Mutating an antibody Fv against a Campylobacter DUF2442 protein

The starting design is an antibody Fv that meets its target, a DUF2442 domain-containing protein from Campylobacter, mainly through its heavy-chain loops. The target sequence may be just one domain of that protein. All the structures and binding outcomes here come from computation, and none from measurement.

Target: MFCKITSVKALENYTLLIGFDDGKKFIYDILSLCEKFEVFRDLKTIKGLFKQVKIEPKGYALSWNSSIDISADEIYFGDTTKFVGG

Starting design: VH: QVQLVQSGAEVKKPGSSVKVSCKASGGTRKPYVLSWVRQAPGQGLEWMGGIVFGRGTTNYAQKFQGRVTITADESTSTAYMELSSLRSEDTAVYYCAREEREYSRLRARSRVYLAIWGQGTTVTVSS VL: QSALTQPASVSASPGQSITISCTGTSSDDELGNGVSWYQQHPGKAPKLLIFDVSKRASGVSHRFSGSKSGNTASLTISGLQAEDEADYYCASQDEDGNWVFGTGTKVTVL

Computed backbone of the complex, before any changes:
């Protein structure tokens, strides 16, 4: 089973609203990743970068640049995600 | 130490339904996919479908679409697979198996594998 | 609907090495999500041996190794032992999240 990302919206305080093709939606907190993985720190320190999030081909991942990405499965099956509905 | 324990063997008549249970033990709290795989006597492994525990999303193999229903009771950590309109060729051992995954950082799909298997449930369909 | 192609059987004497192939049917990399290998003794559930092409599951003997080249994955069993007599299946997930198993290989230790 593979659930694809169909929507992403950058919210306040380095959070994302993420929708999947099964209708599920999540609030995902990037700040916790910044504490765990140094590569995500740029999302806080480079002006405008956080809002440049995009959905990679076929919905497999979100990315901000060539160095910063997160997989759809990491979001969908992760323990840091708050569900909004679906 | 996750373990999957399945319900006991069943003998069924053609045209009836069977519902096999698969209970997870060992305290899993994160969402995971539980797949159902069957094996007819002397035959290979055949994937039937799966469910995401914690989300409820299901996916069915096309061959079983319309005959299989997979459900989960999260309060008891138990999944169920129901196969309807049974025929003699549905005689098989039915396994539940839990997916594990390694997330990809190269914008590729996760690496997925069936890490933990139940002991199997023999279903015999005979007149 | 498609299955991954494996040889139906492979035989060797104790101490020899064998290799089991697992081939997709398309020029697209059907094994691109990784390949896993499963061992099944008679009357038992399948047991994970290898995941992500070449990584051994916990507790699996170093005699088992996996590799992939193009659309073909391989399982090698070195130093063949009597307890290696079993059925072996490869598997991968397609792009829609459906599992595809190999046709299975019976290994006989002579």
């Amino acid at each position: 089973m593979f659930c694809k990302i169909t929507s992403v919206k950058a919210l306040e305080n380095y959070t994302l609203l993420i929708g999947f093709d099964d209708g599920k939606k999540f609030i995902y907190d990037i700040l916790s990743l910044c504490e765990k993985f140094e590569v995500f720190r740029d999302l806080k320190t480079i002006k405008g970068l956080f809002k440049q999030v995009k959905i990679e081909p076929k919905g497999y991942a979100l990315s901000w640049n060539s160095s910063i990405d997160i997989s759809a499965d990491e979001i969908y099956f992760g323990d840091t995600t708050k569900f909004v509905g679906g | 130490q996750v373990q999957l324990v399945q319900s006991g063997a069943e003998v069924k008549k053609p045209g009836s339904s069977v519902k096999v249970s698969c209970k997870a033990s060992g305290g899993t709290r994160k969402p995971y996919v539980l797949s159902w795989v069957r094996q007819a006597p002397g035959q290979g492994l055949e994937w039937m479908g799966g469910i995401v525990f914690g989300r409820g999303t299901t996916n069915y193999a096309q061959k079983f679409q319309g005959r299989v229903t997979i459900t989960a009771d999260e309060s008891t950590s138990t999944a169920y697979m129901e196969l309807s309109s049974l025929r003699s060729e549905d005689t098989a051992v039915y396994y539940c198996a839990r997916e594990e995954r390694e997330y990809s950082r190269l914008r590729a799909r996760s690496r997925v594998y069936l890490a933990i298997w139940g002991q199997g449930t023999t279903v015999t369909v005979s007149s | 609907q498609s299955a991954l192609t494996q040889p139906a059987s492979v035989s060797a004497s104790p101490g020899q090495s064998i290799t089991i192939s697992c081939t997709g049917t398309s020029s697209d990399d059907e094994l691109g999500n990784g390949v896993s290998w499963y061992q099944q003794h008679p009357g038992k559930a399948p047991k994970l041996l290898i995941f992500d092409v070449s990584k051994r599951a916990s507790g699996v003997s170093h005699r088992f190794s996996g590799s992939k080249s193009g659309n073909t994955a391989s399982l090698t069993i070195s130093g063949l032992q009597a307890e290696d007599e079993a059925d072996y299946y490869c598997a991968s997930q397609d792009e829609d999240g459906n599992w595809v198993f190999g046709t299975g290989t019976k290994v006989t230790v002579l």

Numbering runs sequentially along each chain. Binder residues are marked HC (heavy chain) or LC (light chain), and unmarked residues are the target's.

In CDR-H2, HC R55 lies against F26, Y76 and F83, while HC T57 hydrogen-bonds to D22 and Y76. Nearby, HC V33 and HC V52 cover M1. CDR-H3 faces acidic residues, with salt bridges from HC R101 to D73 and from HC R107 to E56. The light chain adds a salt bridge from LC E95 to K58 and a backbone hydrogen bond from LC G97 to M1.

1. What does HC A108S do? Result: predicted binding is about the same as for the starting design. The alanine in CDR-H3 has no lasting contact with the target, and the serine only grazes S71, so its hydroxyl seems to add little.

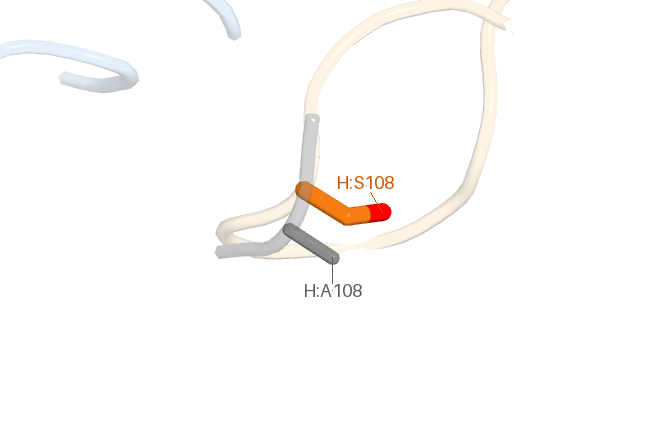
HC A108S, with no target residue near enough to draw; close-ups show old side chains in gray, new ones in orange and target residues in blue. In every panel, a dashed line is a polar contact in that particular model; the description keeps to bonds found in a majority of the models.

2. How does a candidate with HC V52L, HC R55Y and LC E95Q fare? Result: it is predicted to bind far worse. No reliable complex emerges, so the new contacts are unknown. Leucine may crowd the space valine fills beside M1 and Y76, glutamine removes the charge paired with K58, and tyrosine replaces the arginine lying against F26, Y76 and F83. None can be blamed individually.

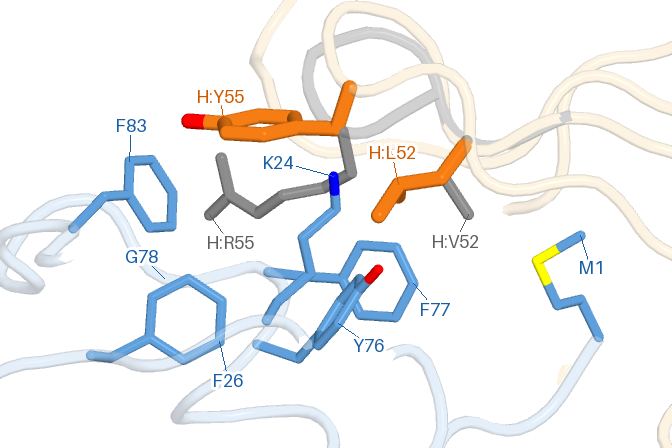
HC R55Y and HC V52L, overlaid on the earlier pose, near target M1, K24, F26, Y76, F77 and F83.

3. What follows from HC T57V, HC R101E and HC Y103K? Result: far worse binding is predicted, and the Fv cannot be placed with any certainty. Valine lacks the hydroxyl that bonds to D22 and Y76. Glutamate puts a negative charge where arginine paired with D73, and lysine replaces a ring resting on D73 and E74. Charge repulsion is a plausible contributor, though it is not tested alone.

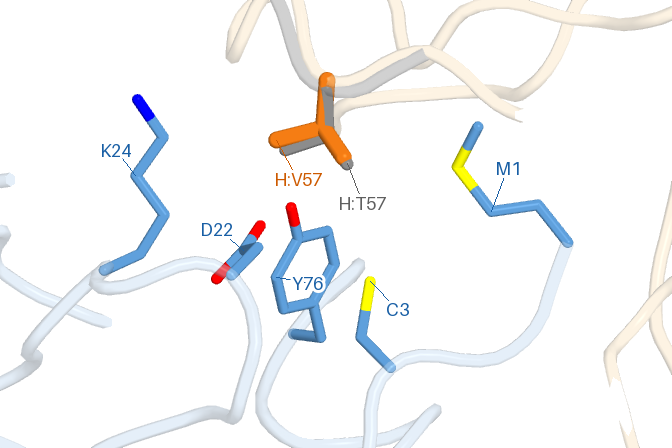
HC T57V, overlaid on the earlier pose, with target M1, C3, D22, K24 and Y76.

4. What about HC R55Y, HC N59K and HC R105G together? Result: this candidate is predicted to bind better and becomes the best design so far. HC Y55 loses arginine's hydrogen bond to the Y76 backbone but keeps its own backbone bond to K24. It sits against F26, Y76 and F83, an aromatic patch that should suit a ring. HC K59 touches M1 as asparagine did, and HC position 105 stays clear of the target. Salt bridges appear from HC K30 to D79 and from LC D96 to K4. The credit belongs to the set, but tyrosine at HC 55 is evidently tolerable, despite candidate 2.

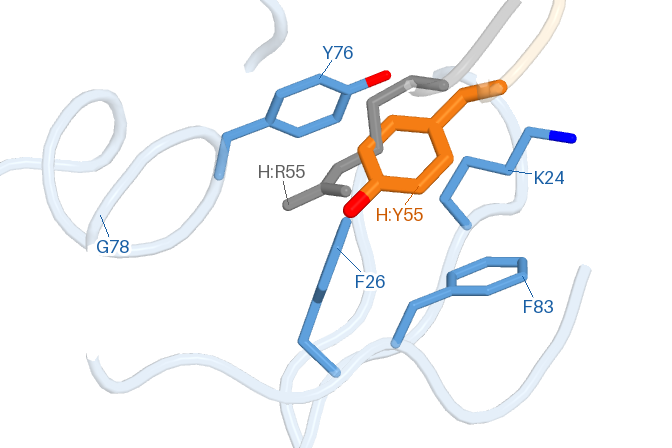
HC R55Y among target K24, F26, Y76, G78 and F83.

5. How does HC K59V compare with the best design so far? Result: it is predicted to bind worse. Both side chains touch M1, and LC Q93 even gains contact with F2, so the contacts do not explain the loss. Lysine's length or charge may matter.

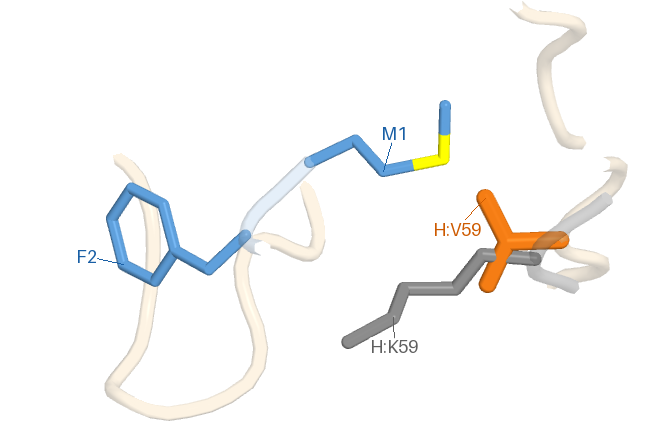
HC K59V beside target M1 and F2.

6. What happens with HC Y103R, LC Q93I and LC G97I? Result: the prediction is for worse binding. HC R103 adds a salt bridge to E74, where tyrosine simply rested, and LC position 93 still only brushes M1. LC I97 reaches M1, F2 and Y60, but glycine's backbone bond to M1 disappears, as does the bridge from LC D96 to K4. Those losses may outweigh the new contacts.

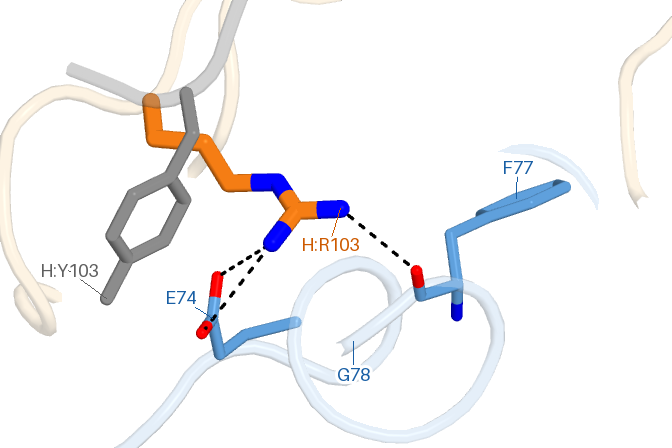
HC Y103R with target E74, F77 and G78.

7. What does HC T57V do alone? Result: the candidate is predicted to bind worse. Valine is about the size of threonine and still touches D22, but it cannot hydrogen-bond to D22 or Y76. The Fv moves, losing the backbone bond from HC Y55 to K24 and the contact of HC R107 with D69. The hydroxyl probably helps hold CDR-H2 in place.

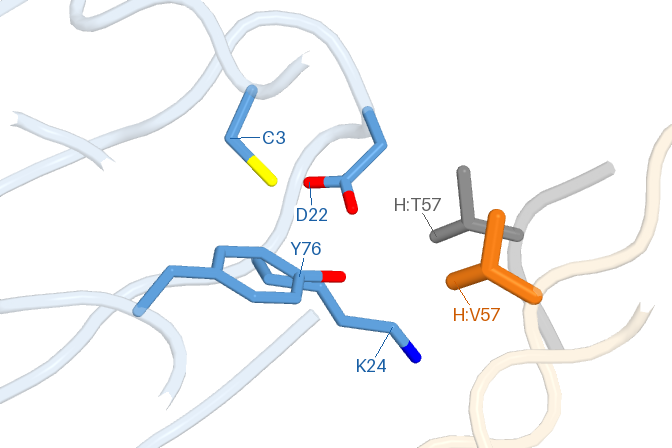
HC T57V with target C3, D22, K24 and Y76.

8. Does HC L106I make a difference? Result: predicted binding hardly changes. Leucine leans on F40 and isoleucine on F37, so one hydrophobic contact is exchanged for a similar one.

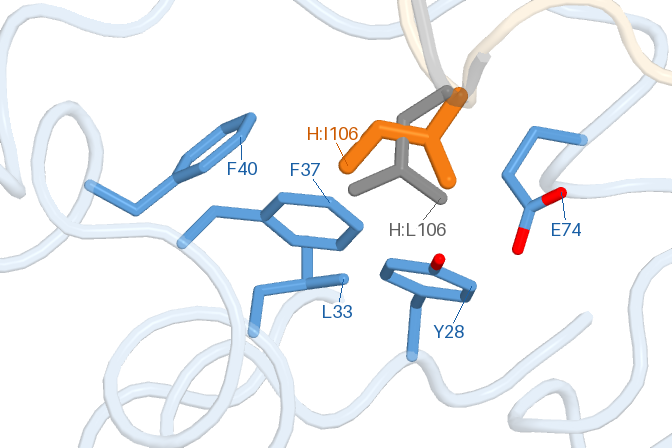
HC L106I near target Y28, L33, F37, F40 and E74.

9. How does HC A108S fare in the current design? Result: it is predicted to bind about equally well. Alanine skims S71, and serine skims Y60, A61 and S71. Neither is firmly engaged, which may be why the swap matters so little.

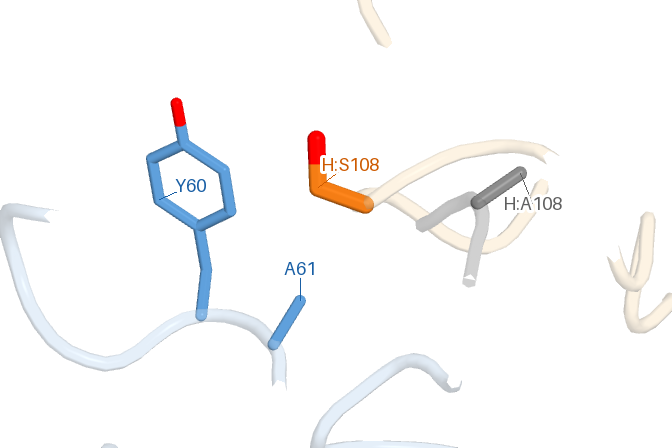
HC A108S near target Y60 and A61, with the old binder overlaid on the new pose.

10. What comes of HC Y103H, HC S110G and LC G97D? Result: this combination is predicted to bind worse. Histidine keeps the contact with E74 and adds a hydrogen bond to it. However, HC G110 lacks serine's bond to D73, and LC D97 touches M1 without glycine's backbone bond. As in candidate 6, a new polar link to E74 appears not to cover the losses elsewhere.

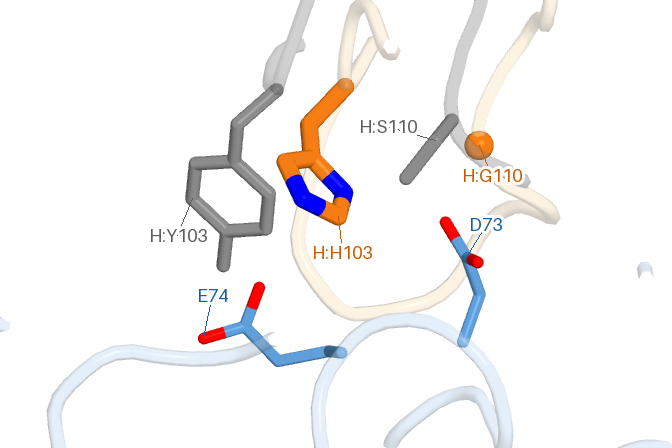
HC Y103H and HC S110G with target D73 and E74.

11. What is the effect of HC R101L, LC E95M and LC G97M? Result: binding is predicted to be worse. HC R101 pairs with D73, bonds to the M1 backbone and lies against F77, whereas leucine merely grazes D73. LC M95 touches K58 and makes a backbone bond to Y60, where glutamate had become only loosely engaged. LC M97 meets M1 and Y60 but loses the backbone bond to M1. The missing arginine or glycine could each account for the decline.

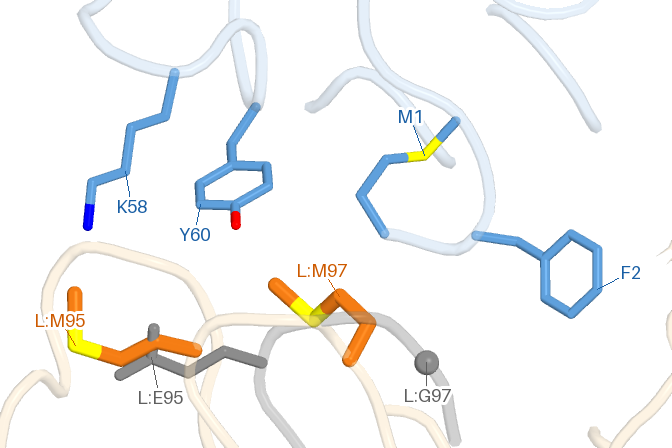
LC E95M and LC G97M with target M1, F2, K58 and Y60.

12. Where does HC L106R lead? Result: it is predicted to bind better, and is carried forward as the best design so far. Arginine gives up leucine's contact with F40 and only brushes F37, but the Fv settles into a different position. HC R101 switches its salt bridge from D73 to E74 and bonds to the F77 backbone, and HC P31 meets F77. HC Y55 loses its backbone bond to K24. The benefit probably comes from this rearrangement, since the new arginine hardly touches the target.

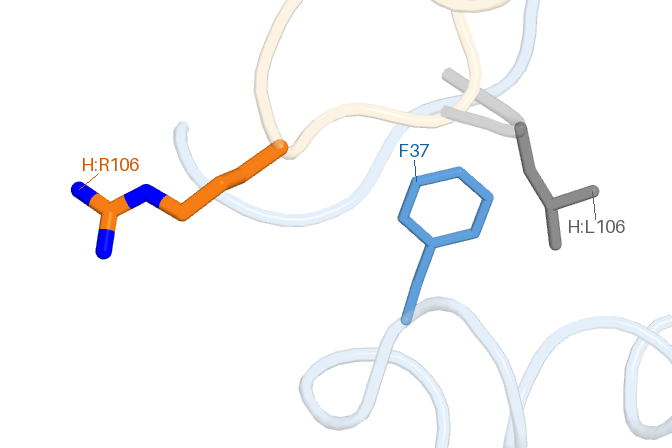
HC L106R beside target F37, with the old binder overlaid on the new pose.

13. What do HC R107P, HC A108S and HC S110I do together? Result: predicted binding stays about level. In the best design so far, HC A108 now nestles against F37, F40 and I70 and makes a backbone-to-backbone bond with S71. In the candidate, HC P107 takes over much of that role, meeting L33, F37 and F40 and bonding to S71. HC S108 hydrogen-bonds to D69, and HC R106 replaces HC R107 as the salt-bridge partner of D69. HC I110 rests on D73, without serine's bonds to S71. The loop seems to compensate by handing the same jobs to neighbouring residues.

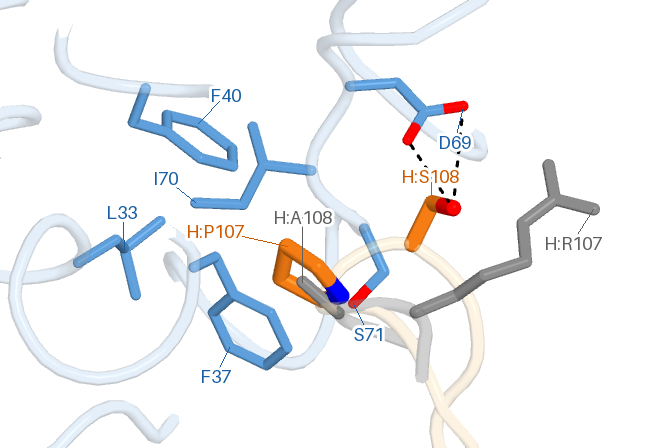
HC A108S and HC R107P with target L33, F37, F40, D69, I70 and S71, the old binder overlaid on the new pose.

14. Does LC N33D matter? Result: no real change in binding is predicted. Neither residue at this CDR-L1 position keeps contact with the target, so the added charge has no evident partner there.

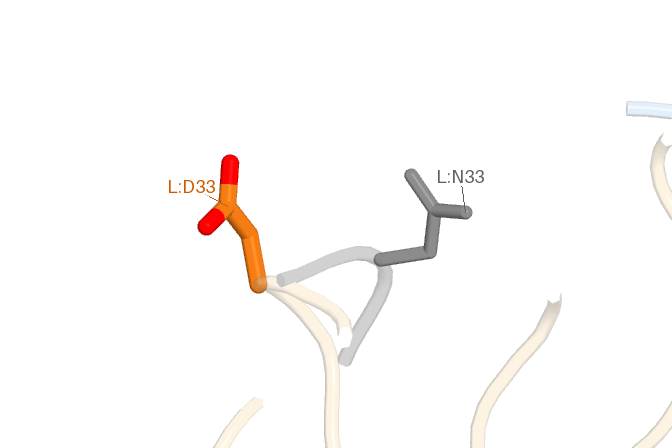
LC N33D, with no target residue close enough to show.

15. How does the design respond to HC S104N, HC V112M and LC A57P? Result: it is predicted to bind better, making this candidate the best design so far. HC position 104 and LC position 57 remain away from the target, and methionine, like valine, only skims M1 and D73. Elsewhere HC T57 gains contact with C3 and HC R107 bonds to the S66 backbone, while HC R109 leaves S71. An indirect effect on loop shape is possible, but no single mutation can be credited.

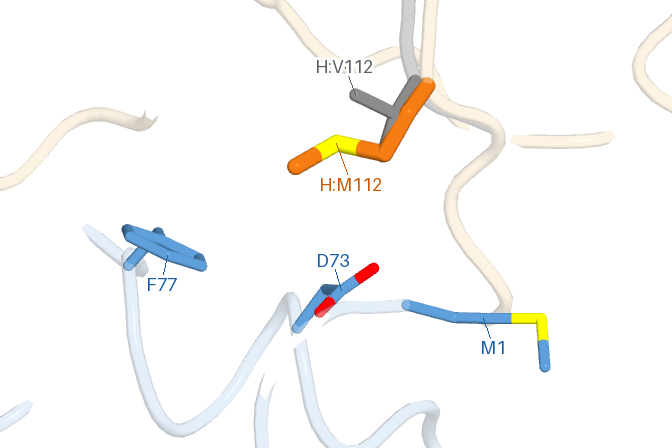
HC V112M near target M1, D73 and F77.

16. What does HC A108W bring? Result: the candidate is predicted to bind far worse. Tryptophan lies against Y60, A61 and D69, abandoning alanine's place among F37, F40 and I70 and its backbone bond to S71. HC Y55 also loses contact with K24, and HC T57 with C3. The ring is probably too large for the spot that holds a methyl group.

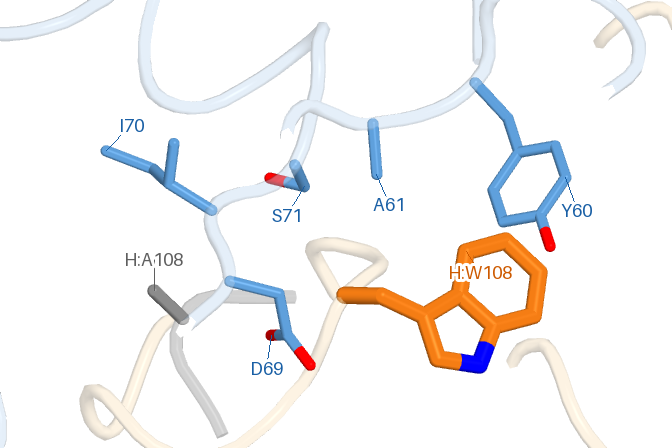
HC A108W with target Y60, A61, D69, I70 and S71, the old binder overlaid on the new pose.

17. What happens with HC R29F, HC K59N and HC A108S? Result: far worse binding is predicted. Phenylalanine loses arginine's salt bridge to D79 and finds no replacement contact. HC K59 by now lies along F2 and hydrogen-bonds to its backbone and to Y60, while the shorter asparagine only touches M1. HC S108 leaves the hydrophobic patch and just grazes Y60 and S71. The Fv is displaced, with HC V33 and HC V52 moving from F2 to M1.

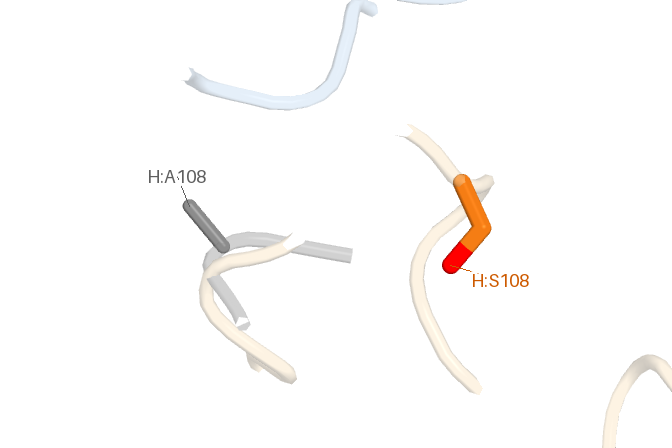
HC A108S, with the old binder overlaid on the new pose and no target residue within drawing range.

18. And what of HC K59N, HC A108S and LC E95D? Result: this candidate too is predicted to bind far worse. HC N59 holds no contact, HC S108 again sits away from F37, F40 and I70, and the shorter LC D95 loses glutamate's salt bridge to K58. The Fv again repositions. The two mutations shared with candidate 17 are likely suspects, but their effects cannot be separated. HC A108S was neutral in earlier designs, so any cost it has here would depend on its surroundings.

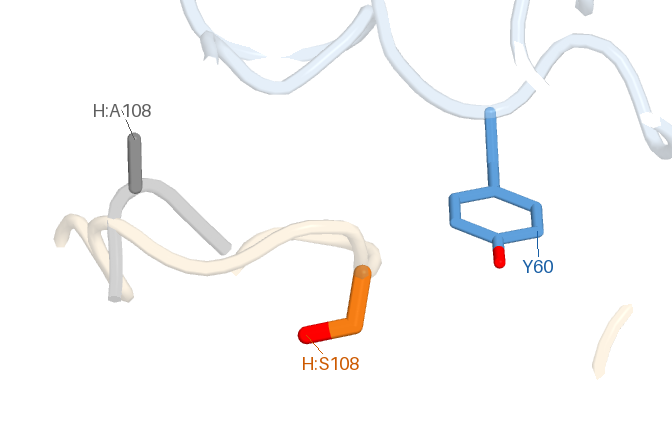
HC A108S near target Y60, with the old binder overlaid on the new pose.

The best design overall is candidate 15, which carries HC R55Y, HC N59K, HC S104N, HC R105G, HC L106R, HC V112M and LC A57P. It is predicted to bind far better than the starting design, and its interface is modelled with confidence.

Final design: VH: QVQLVQSGAEVKKPGSSVKVSCKASGGTRKPYVLSWVRQAPGQGLEWMGGIVFGYGTTKYAQKFQGRVTITADESTSTAYMELSSLRSEDTAVYYCAREEREYNGRRARSRMYLAIWGQGTTVTVSS VL: QSALTQPASVSASPGQSITISCTGTSSDDELGNGVSWYQQHPGKAPKLLIFDVSKRPSGVSHRFSGSKSGNTASLTISGLQAEDEADYYCASQDEDGNWVFGTGTKVTVL

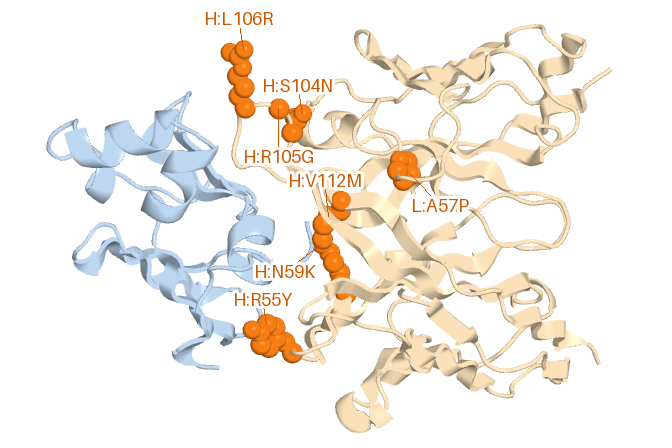
The whole final complex, with the target in pale blue, the binder in pale orange and side chains that differ from the start as orange spheres.

What does this target want from a binder? Around F2, F26, Y76, F77 and F83, the predictions favor hydrophobic cover, supplied by HC P31, HC V33, HC V52 and the ring of HC Y55. Alongside, they favor a hydroxyl at HC 57 for D22 and Y76, and a long lysine at HC 59 to reach F2 and Y60. Valine at either of these last two positions is predicted to bind worse.

In CDR-H3, the predictions favor a small residue at HC 108 that fits against F37, F40 and I70 while its backbone bonds to S71, supported by HC S110. Tryptophan there is best avoided, although a rearranged loop can serve the same patch with proline at HC 107. HC Y103 covers K36, F37 and E74.

The favored design also matches charges, with HC R29 at D79, HC R101 at E74, HC R107 at D69, HC R109 at E56 and D69, and LC E95 at K58. Every candidate that replaces HC R101, LC E95 or LC G97 is predicted to bind worse, though always alongside other mutations, so keeping them is the cautious choice. Above all, the predictions favor changes that preserve the fit of whole loops over those that add a local contact at the cost of an existing anchor.